# Minibinder variants against the chaperone Skp

The target is the molecular chaperone Skp from Bacteroidota.

Target sequence: MKKLFKIALVAGGLLFAGNIVSAQQKIAHINSAELIKAMPEVVNADKQLETFKASLDADGKTMYTEYQTKVQAFQGAEKTLSDALKDAKVKEIQDLQKRIEEFQQKAGEDFEKKRGELYDPILKKAEDAVKVVAKEKGYAYVFDTTQPGIVYFDGGINIMPDVKIKLGLK

Starting binder sequence: SFFEYIREMAREMASFPRILRATLERFESEALDDEAAELLRRHRELFGDDPASLVFAYMLVRHPKTRAAFREYLDERAR

The two are predicted to dock like this:
């Protein structure tokens, strides 16, 4: 009698604990790239970034044109120059090559910085909307399906529609 | 693009032997990190030691964005 009662209480406790543990943690997912693409702020950020890139490309083209001009002028004069003057002209051209290389490095850094400045507020707004929806709907986890570590999932709820509503999107 | 400017500079340099030699000598005298050295080794294995080709490869490995594109290009050619 006592052993059977203890076994029944433990089994009952495990069933209750099992039910409590299996009371679901809701899991959702969203494609963050698709969400961002749907946000109207992206259109203006894209345009500003494109304009900024075009200005960097124009500056680069100007420097490249100066390089071409100096190289062609040296080629045309080379036969008439002493070896010392040839070496001085080659050094001048090498200094311009270094300036172009330094510009290209700086332009790449400036482009990435500008991209961050334009898109980080948009990413923050999207993230905040996802968090609000997750709290309102009771999701314990929201997985971003653009993450490389997600190999497989079956189930969970795509909250893209809910997040779009929260953001006032169609 | 930056890749296209580098390509055009190297291509045109083939027509200017003194500038080509001086540019390659500068690049050969400068230290490279391990990734750049690896990419240059791979390029030489695939394309040989033509001076204009080497200058092009050197220019690609010195800029972060062109280095990434160059690694992809070499990876594709190695298959």
């Amino acid at each position: 009698m006592k052993k059977l009662f203890k076994i029944a209480l433990v089994a009952g406790g495990l069933l209750f604990a099992g039910n409590i543990v299996s009371a679901q943690q809701k899991i959702a997912h969203i494609n963050s790239a698709e969400l961002i693409k749907a946000m109207p702020e992206v259109v203006n950020a894209d345009k500003q970034l494109e304009t900024f890139k075009a200005s960097l490309d124009a500056d680069g083209k100007t420097m490249y044109t100066e390089y071409q001009t100096k190289v062609q002028a040296f080629q045309g004069a080379e036969k008439t120059l002493s070896d010392a003057l040839k070496d001085a002209k080659v050094k001048e051209i090498q200094d311009l090559q270094k300036r172009i290389e330094e510009f290209q490095q700086k332009a790449g850094e400036d482009f990435e910085k500008k991209r961050g400045e334009l898109y980080d507020p948009i990413l923050k707004k999207a993230e905040d909307a996802v968090k609000v929806v997750a709290k309102e709907k009771g999701y314990a986890y929201v997985f971003d399906t653009t993450q490389p570590g997600i190999v497989y999932f079956d189930g969970g709820i795509n909250i893209m529609p809910d997040v779009k509503i929260k953001l006032g999107l169609k | 693009s930056f890749f296209e400017y580098i390509r055009e500079m190297a291509r045109e340099m083939a027509s200017f032997p003194r500038i080509l030699r001086a540019t390659l000598e500068r690049f050969e005298s400068e230290a490279l990190d391990d990734e750049a050295a690896e990419l240059l080794r791979r390029h030489r294995e695939l394309f040989g030691d033509d001076p204009a080709s080497l200058v092009f490869a050197y220019m690609l490995v010195r800029h972060p964005k062109t280095r990434a594109a160059f690694r992809e290009y070499l990876d594709e050619r190695a298959r």

All structures and binding outcomes here are computed predictions, not laboratory measurements.

## Round 1: R18F

R18F is predicted to weaken binding, so the starting design remains the reference, the best design so far. Arg18, in binder helix 2, forms salt bridges with the target's Glu78 and Asp87 and lies against Val90 and the like-charged Lys86. The phenylalanine cannot be placed reliably, so its contacts offer no explanation.

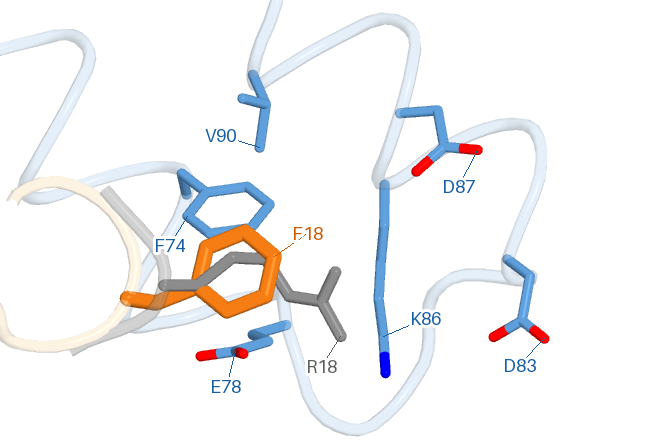
R18F, with the old side chain gray, the new one orange, and target residues including Glu78, Lys86 and Asp87 blue. Each close-up shows one of several predicted models, with close polar atoms joined by dashes; the discussion ignores those that don't recur across predictions.

## Round 2: I6F

I6F is expected to help and becomes part of the reference. In binder helix 1, Ile6 only grazes the target's Gln104, whereas Phe6 rests against both Glu101 and Gln104. The larger ring probably fills space beside the carbon portions of these polar side chains, outweighing a lost contact between binder Met9 and target Ile100.

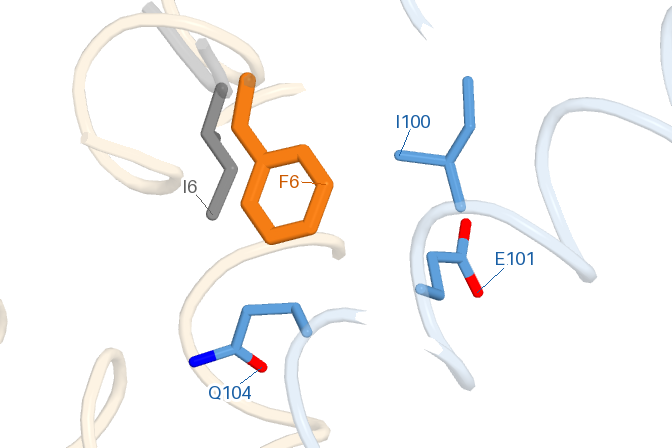
I6F beside target Ile100, Glu101 and Gln104.

## Round 3: E12L

With E12L, predicted binding is improved, and the mutation is kept. This helix 1 position trades hydrogen bonds to the target's Tyr64 and Gln68 for packing against Tyr67 and Gln68, while binder Met9 regains target Ile100. Leucine may suit this aromatic patch because it is less costly to bury than a charged glutamate.

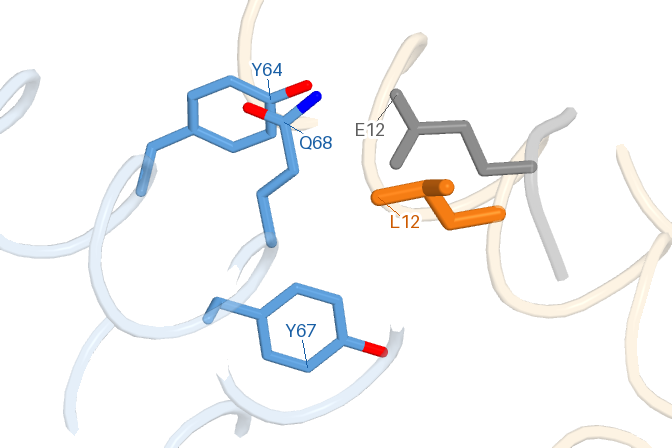
E12L with target Tyr64, Tyr67 and Gln68.

## Round 4: F2Y, H63N and K65T

Together, F2Y, H63N and K65T leave predicted binding essentially unchanged, and the reference stands. In binder helix 1, Tyr2 retains target Gln104 and adds a hydrogen bond to the backbone of Gly108. Binder loop residue Asn63 keeps target Gln105 but loses Glu101. In helix 5, Thr65 holds only target Gly108, giving up Gln105, Glu109 and a salt bridge to Glu112. Gains and losses may cancel.

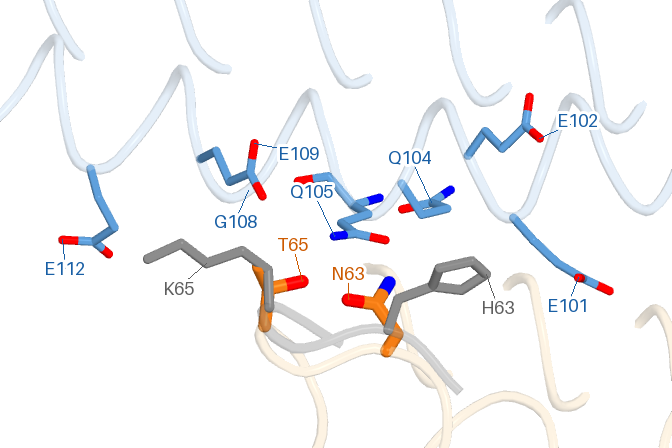
K65T and H63N near target Glu101, Gln105, Gly108 and Glu112.

## Round 5: R18N

R18N is predicted to be damaging and is dropped. In this reference, binder Arg18 pairs with the target's Asp83 and Asp87 and lies along Lys86 and Val90. Asparagine instead touches target Phe74 and hydrogen-bonds to Glu78, apparently a poor exchange for the longer side chain's contacts.

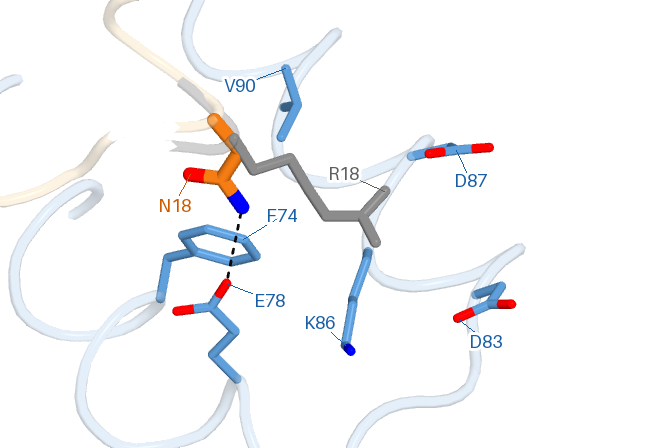
R18N among target Phe74, Glu78, Asp83, Lys86, Asp87 and Val90.

## Round 6: I19L

The I19L variant is expected to be a stronger binder and becomes the reference. Leu19, in binder helix 2, keeps the target's Val71 and Ile93 but releases Phe74. Meanwhile, binder Phe16 shifts from target Val71 to Phe74 and Glu78. Moving the side chain's branch point may let these neighbors fit the hydrophobic patch better.

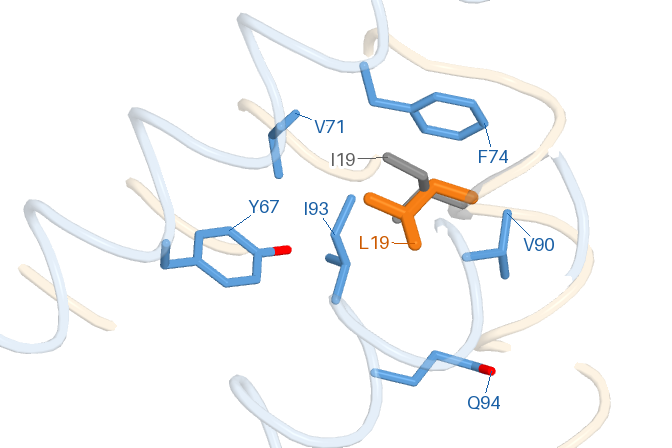
I19L facing target Val71, Phe74 and Ile93.

## Round 7: M59L

M59L is expected to hurt, so methionine stays. From binder helix 4, Met59 spans the target's Gln97 and Glu101, but leucine reaches only Glu101. Binder Phe6 also loses target Glu101, and binder Lys65 loses target Gln105. Methionine's reach may support packing that new salt bridges elsewhere cannot replace.

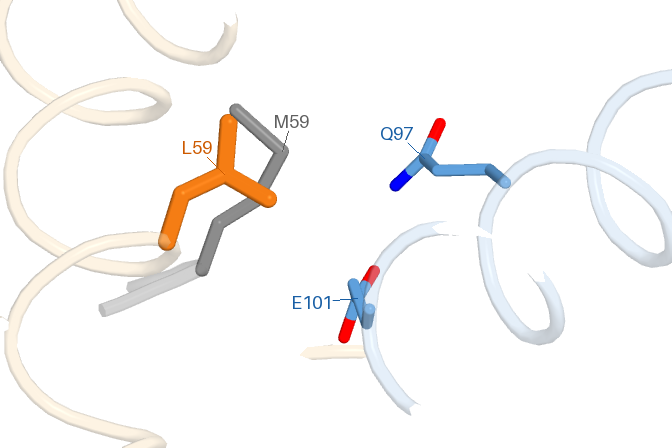
M59L beside target Gln97 and Glu101.

## Round 8: Y5Q

Y5Q is predicted to be tolerated, without displacing the reference. Tyr5, in binder helix 1, covers the target's Gly60, Lys61 and Tyr64, while glutamine meets only Tyr64. The ring's extra contacts seem to contribute little.

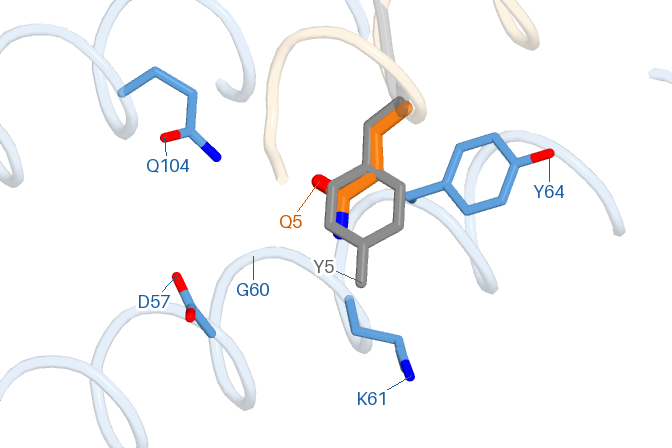
Y5Q near target Gly60, Lys61 and Tyr64.

## Round 9: F16W

Predicted binding is about the same with F16W, which is not kept. In a binder loop, Phe16 already touches the target's Phe74, Gln75 and Glu78. Tryptophan adds target Val90 and a hydrogen bond to Glu78, so additional contact here appears to be worth little.

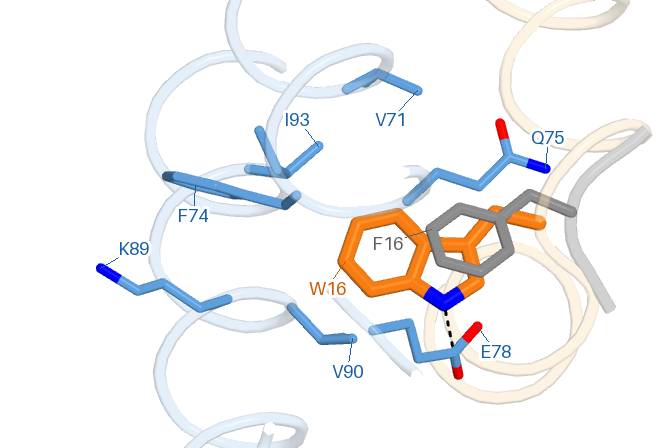
F16W with target Phe74, Gln75, Glu78 and Val90.

## Round 10: P64E

P64E is predicted to weaken binding and is set aside. Pro64, in binder helix 5, only brushes target Gln105, and glutamate finds no lasting partner. Among other shifts, binder Met59 loses target Gln97 and Glu101. Proline's rigidity may help position this region, or the added negative charge may be unwelcome near the target's glutamates.

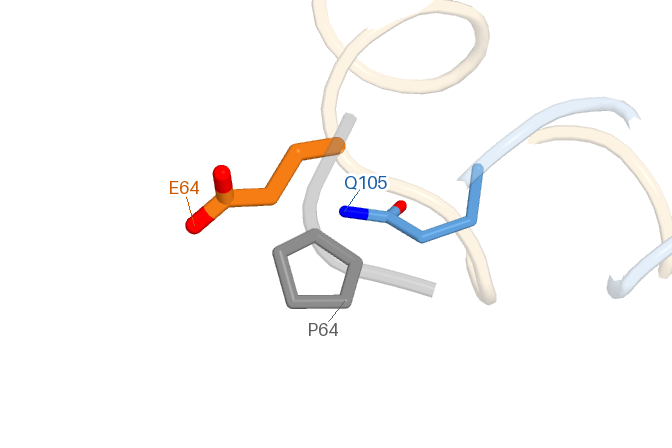
P64E beside target Gln105.

## Round 11: Y5Q, M13V and F16S

The combination of Y5Q, M13V and F16S is predicted to be advantageous, and all three enter the reference. Binder Gln5 again keeps only target Tyr64. In helix 1, Val13 skims target Tyr67 and Gln97, where methionine packs against Gln97. In the loop, Ser16 scarcely reaches the phenylalanine's partners, and binder Arg18 switches a salt bridge from target Glu78 to Asp83.

These sparser contacts do not explain the gain. Y5Q alone is neutral, which suggests a role for the other mutations, but neither is tested separately.

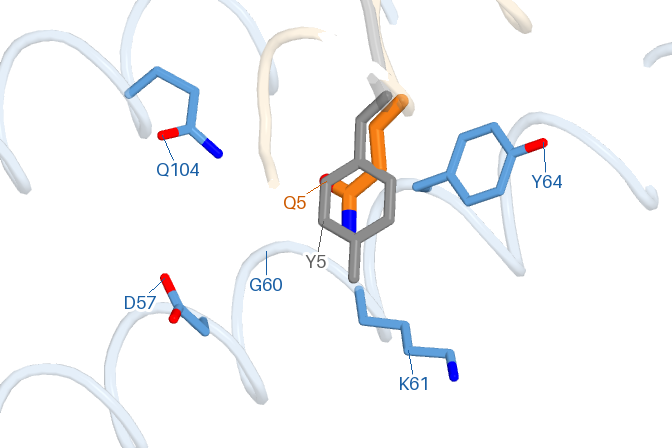
Y5Q with target Gly60, Lys61 and Tyr64.

## Round 12: T23H

T23H leaves predicted binding largely unchanged and is not adopted. Thr23, in binder helix 2, makes only glancing contact with the target's Gln94 and Gln97. Histidine hydrogen-bonds to Gln97, perhaps merely replacing bonds that both groups would otherwise make with water.

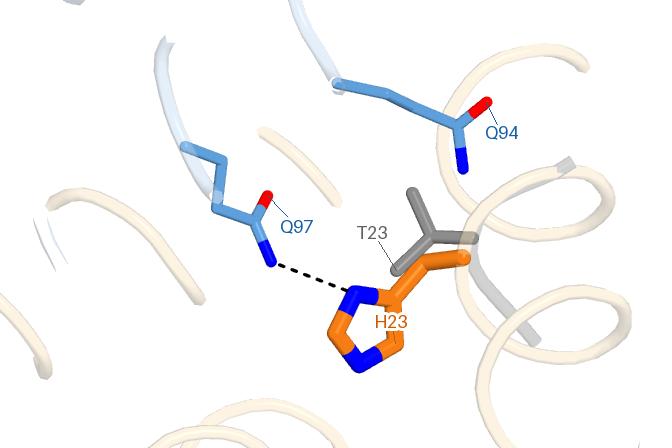
T23H facing target Gln94 and Gln97.

## Round 13: R18L

R18L is predicted to be tolerated, though the reference keeps arginine. Leucine loses the salt bridges to the target's Asp83 and Asp87, but still lies against Lys86 and Val90 and removes a positive charge beside Lys86. Asparagine lacks this packing, which may therefore matter more than charge, although the reference has changed since that round.

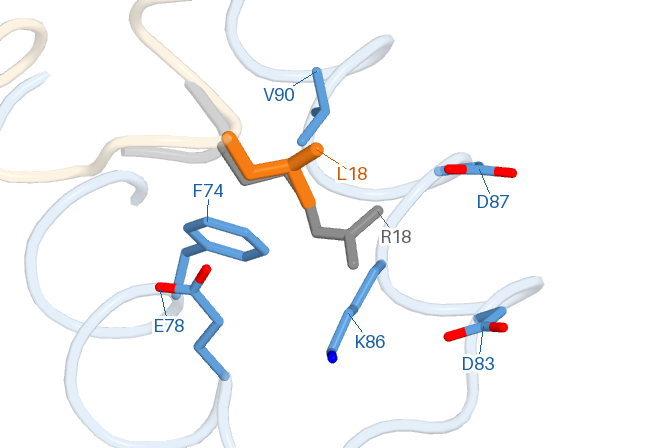
R18L near target Asp83, Lys86, Asp87 and Val90.

## Round 14: M9L

The M9L variant is expected to be a weaker binder and is discarded. Met9, in binder helix 1, touches the target's Tyr64, Tyr67, Gln97 and Ile100, and leucine loses Tyr64. Binder Gln5 also leaves that tyrosine, while binder Leu12 and Leu19 leave target Val71. A branched side chain here seems to unsettle the surrounding fit.

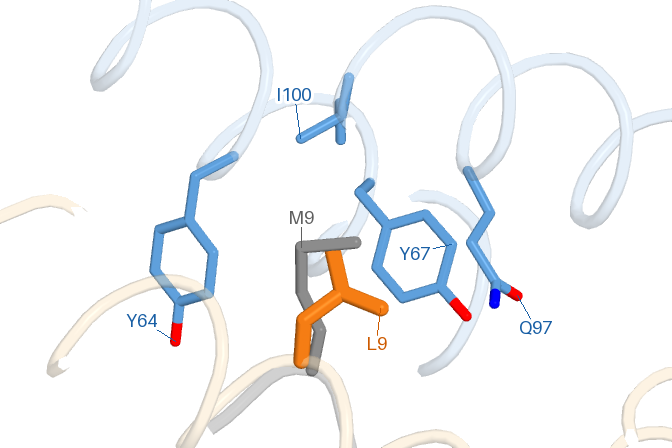
M9L among target Tyr64, Tyr67, Gln97 and Ile100.

## Round 15: F6Y, E8D and A22V

With F6Y, E8D and A22V, predicted binding is roughly unchanged, and none is carried forward. In binder helix 1, Tyr6 keeps target Glu101 and Gln104 but loses Ile100, while Asp8 adds a hydrogen bond to its contact with target Tyr64. In helix 2, Val22 exchanges a backbone hydrogen bond to target Gln94 for packing against Val90 and Gln94. The effects may be small or offset one another.

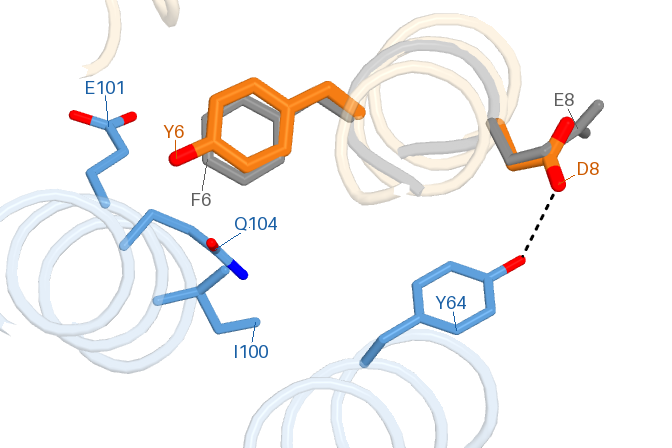
F6Y and E8D with target Tyr64, Ile100, Glu101 and Gln104.

## Round 16: R18K

R18K is expected neither to help nor to hurt, so the reference stands. Lysine loses the salt bridge to target Asp83, keeps the one to Asp87, and still rests on Lys86 and Val90. As with leucine, preserving that packing may be enough.

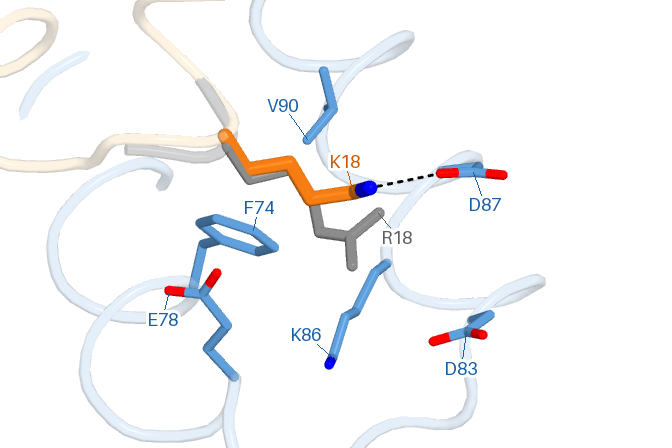
R18K beside target Asp83, Lys86, Asp87 and Val90.

## The best design and what Skp wants

The best design carries Y5Q, I6F, E12L, M13V, F16S and I19L. It is expected to be a far stronger binder than the start, and its interface is predicted with confidence.

Final sequence: SFFEQFREMARLVASSPRLLRATLERFESEALDDEAAELLRRHRELFGDDPASLVFAYMLVRHPKTRAAFREYLDERAR

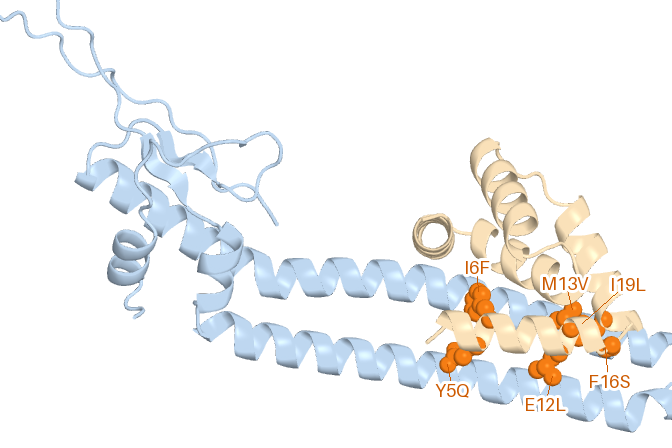
The final complex, with the target pale blue, the binder pale orange, and side chains that differ from the start as orange spheres.

The predictions favor well-fitted nonpolar side chains along the target's helices. Binder position 6 prefers an aromatic ring against target Ile100, Glu101 and Gln104. Leucine suits position 12, against target Tyr67, Gln68 and Val71, and position 19, against target Val71 and Ile93. Flexible methionine is preferred at binder positions 9 and 59. Position 18 accepts arginine, lysine or leucine, each laying an aliphatic chain against target Lys86 and Val90. Binder Arg26 and Arg62 form salt bridges with target Glu101, though their importance is untested.

The predictions argue against leucine at binder positions 9 and 59, phenylalanine or asparagine at 18, and glutamate in place of Pro64. Extra bulk and hydrogen bonds at 16 or 23 bring no predicted gain, while smaller residues at 5, 13 and 16 are favored as a set.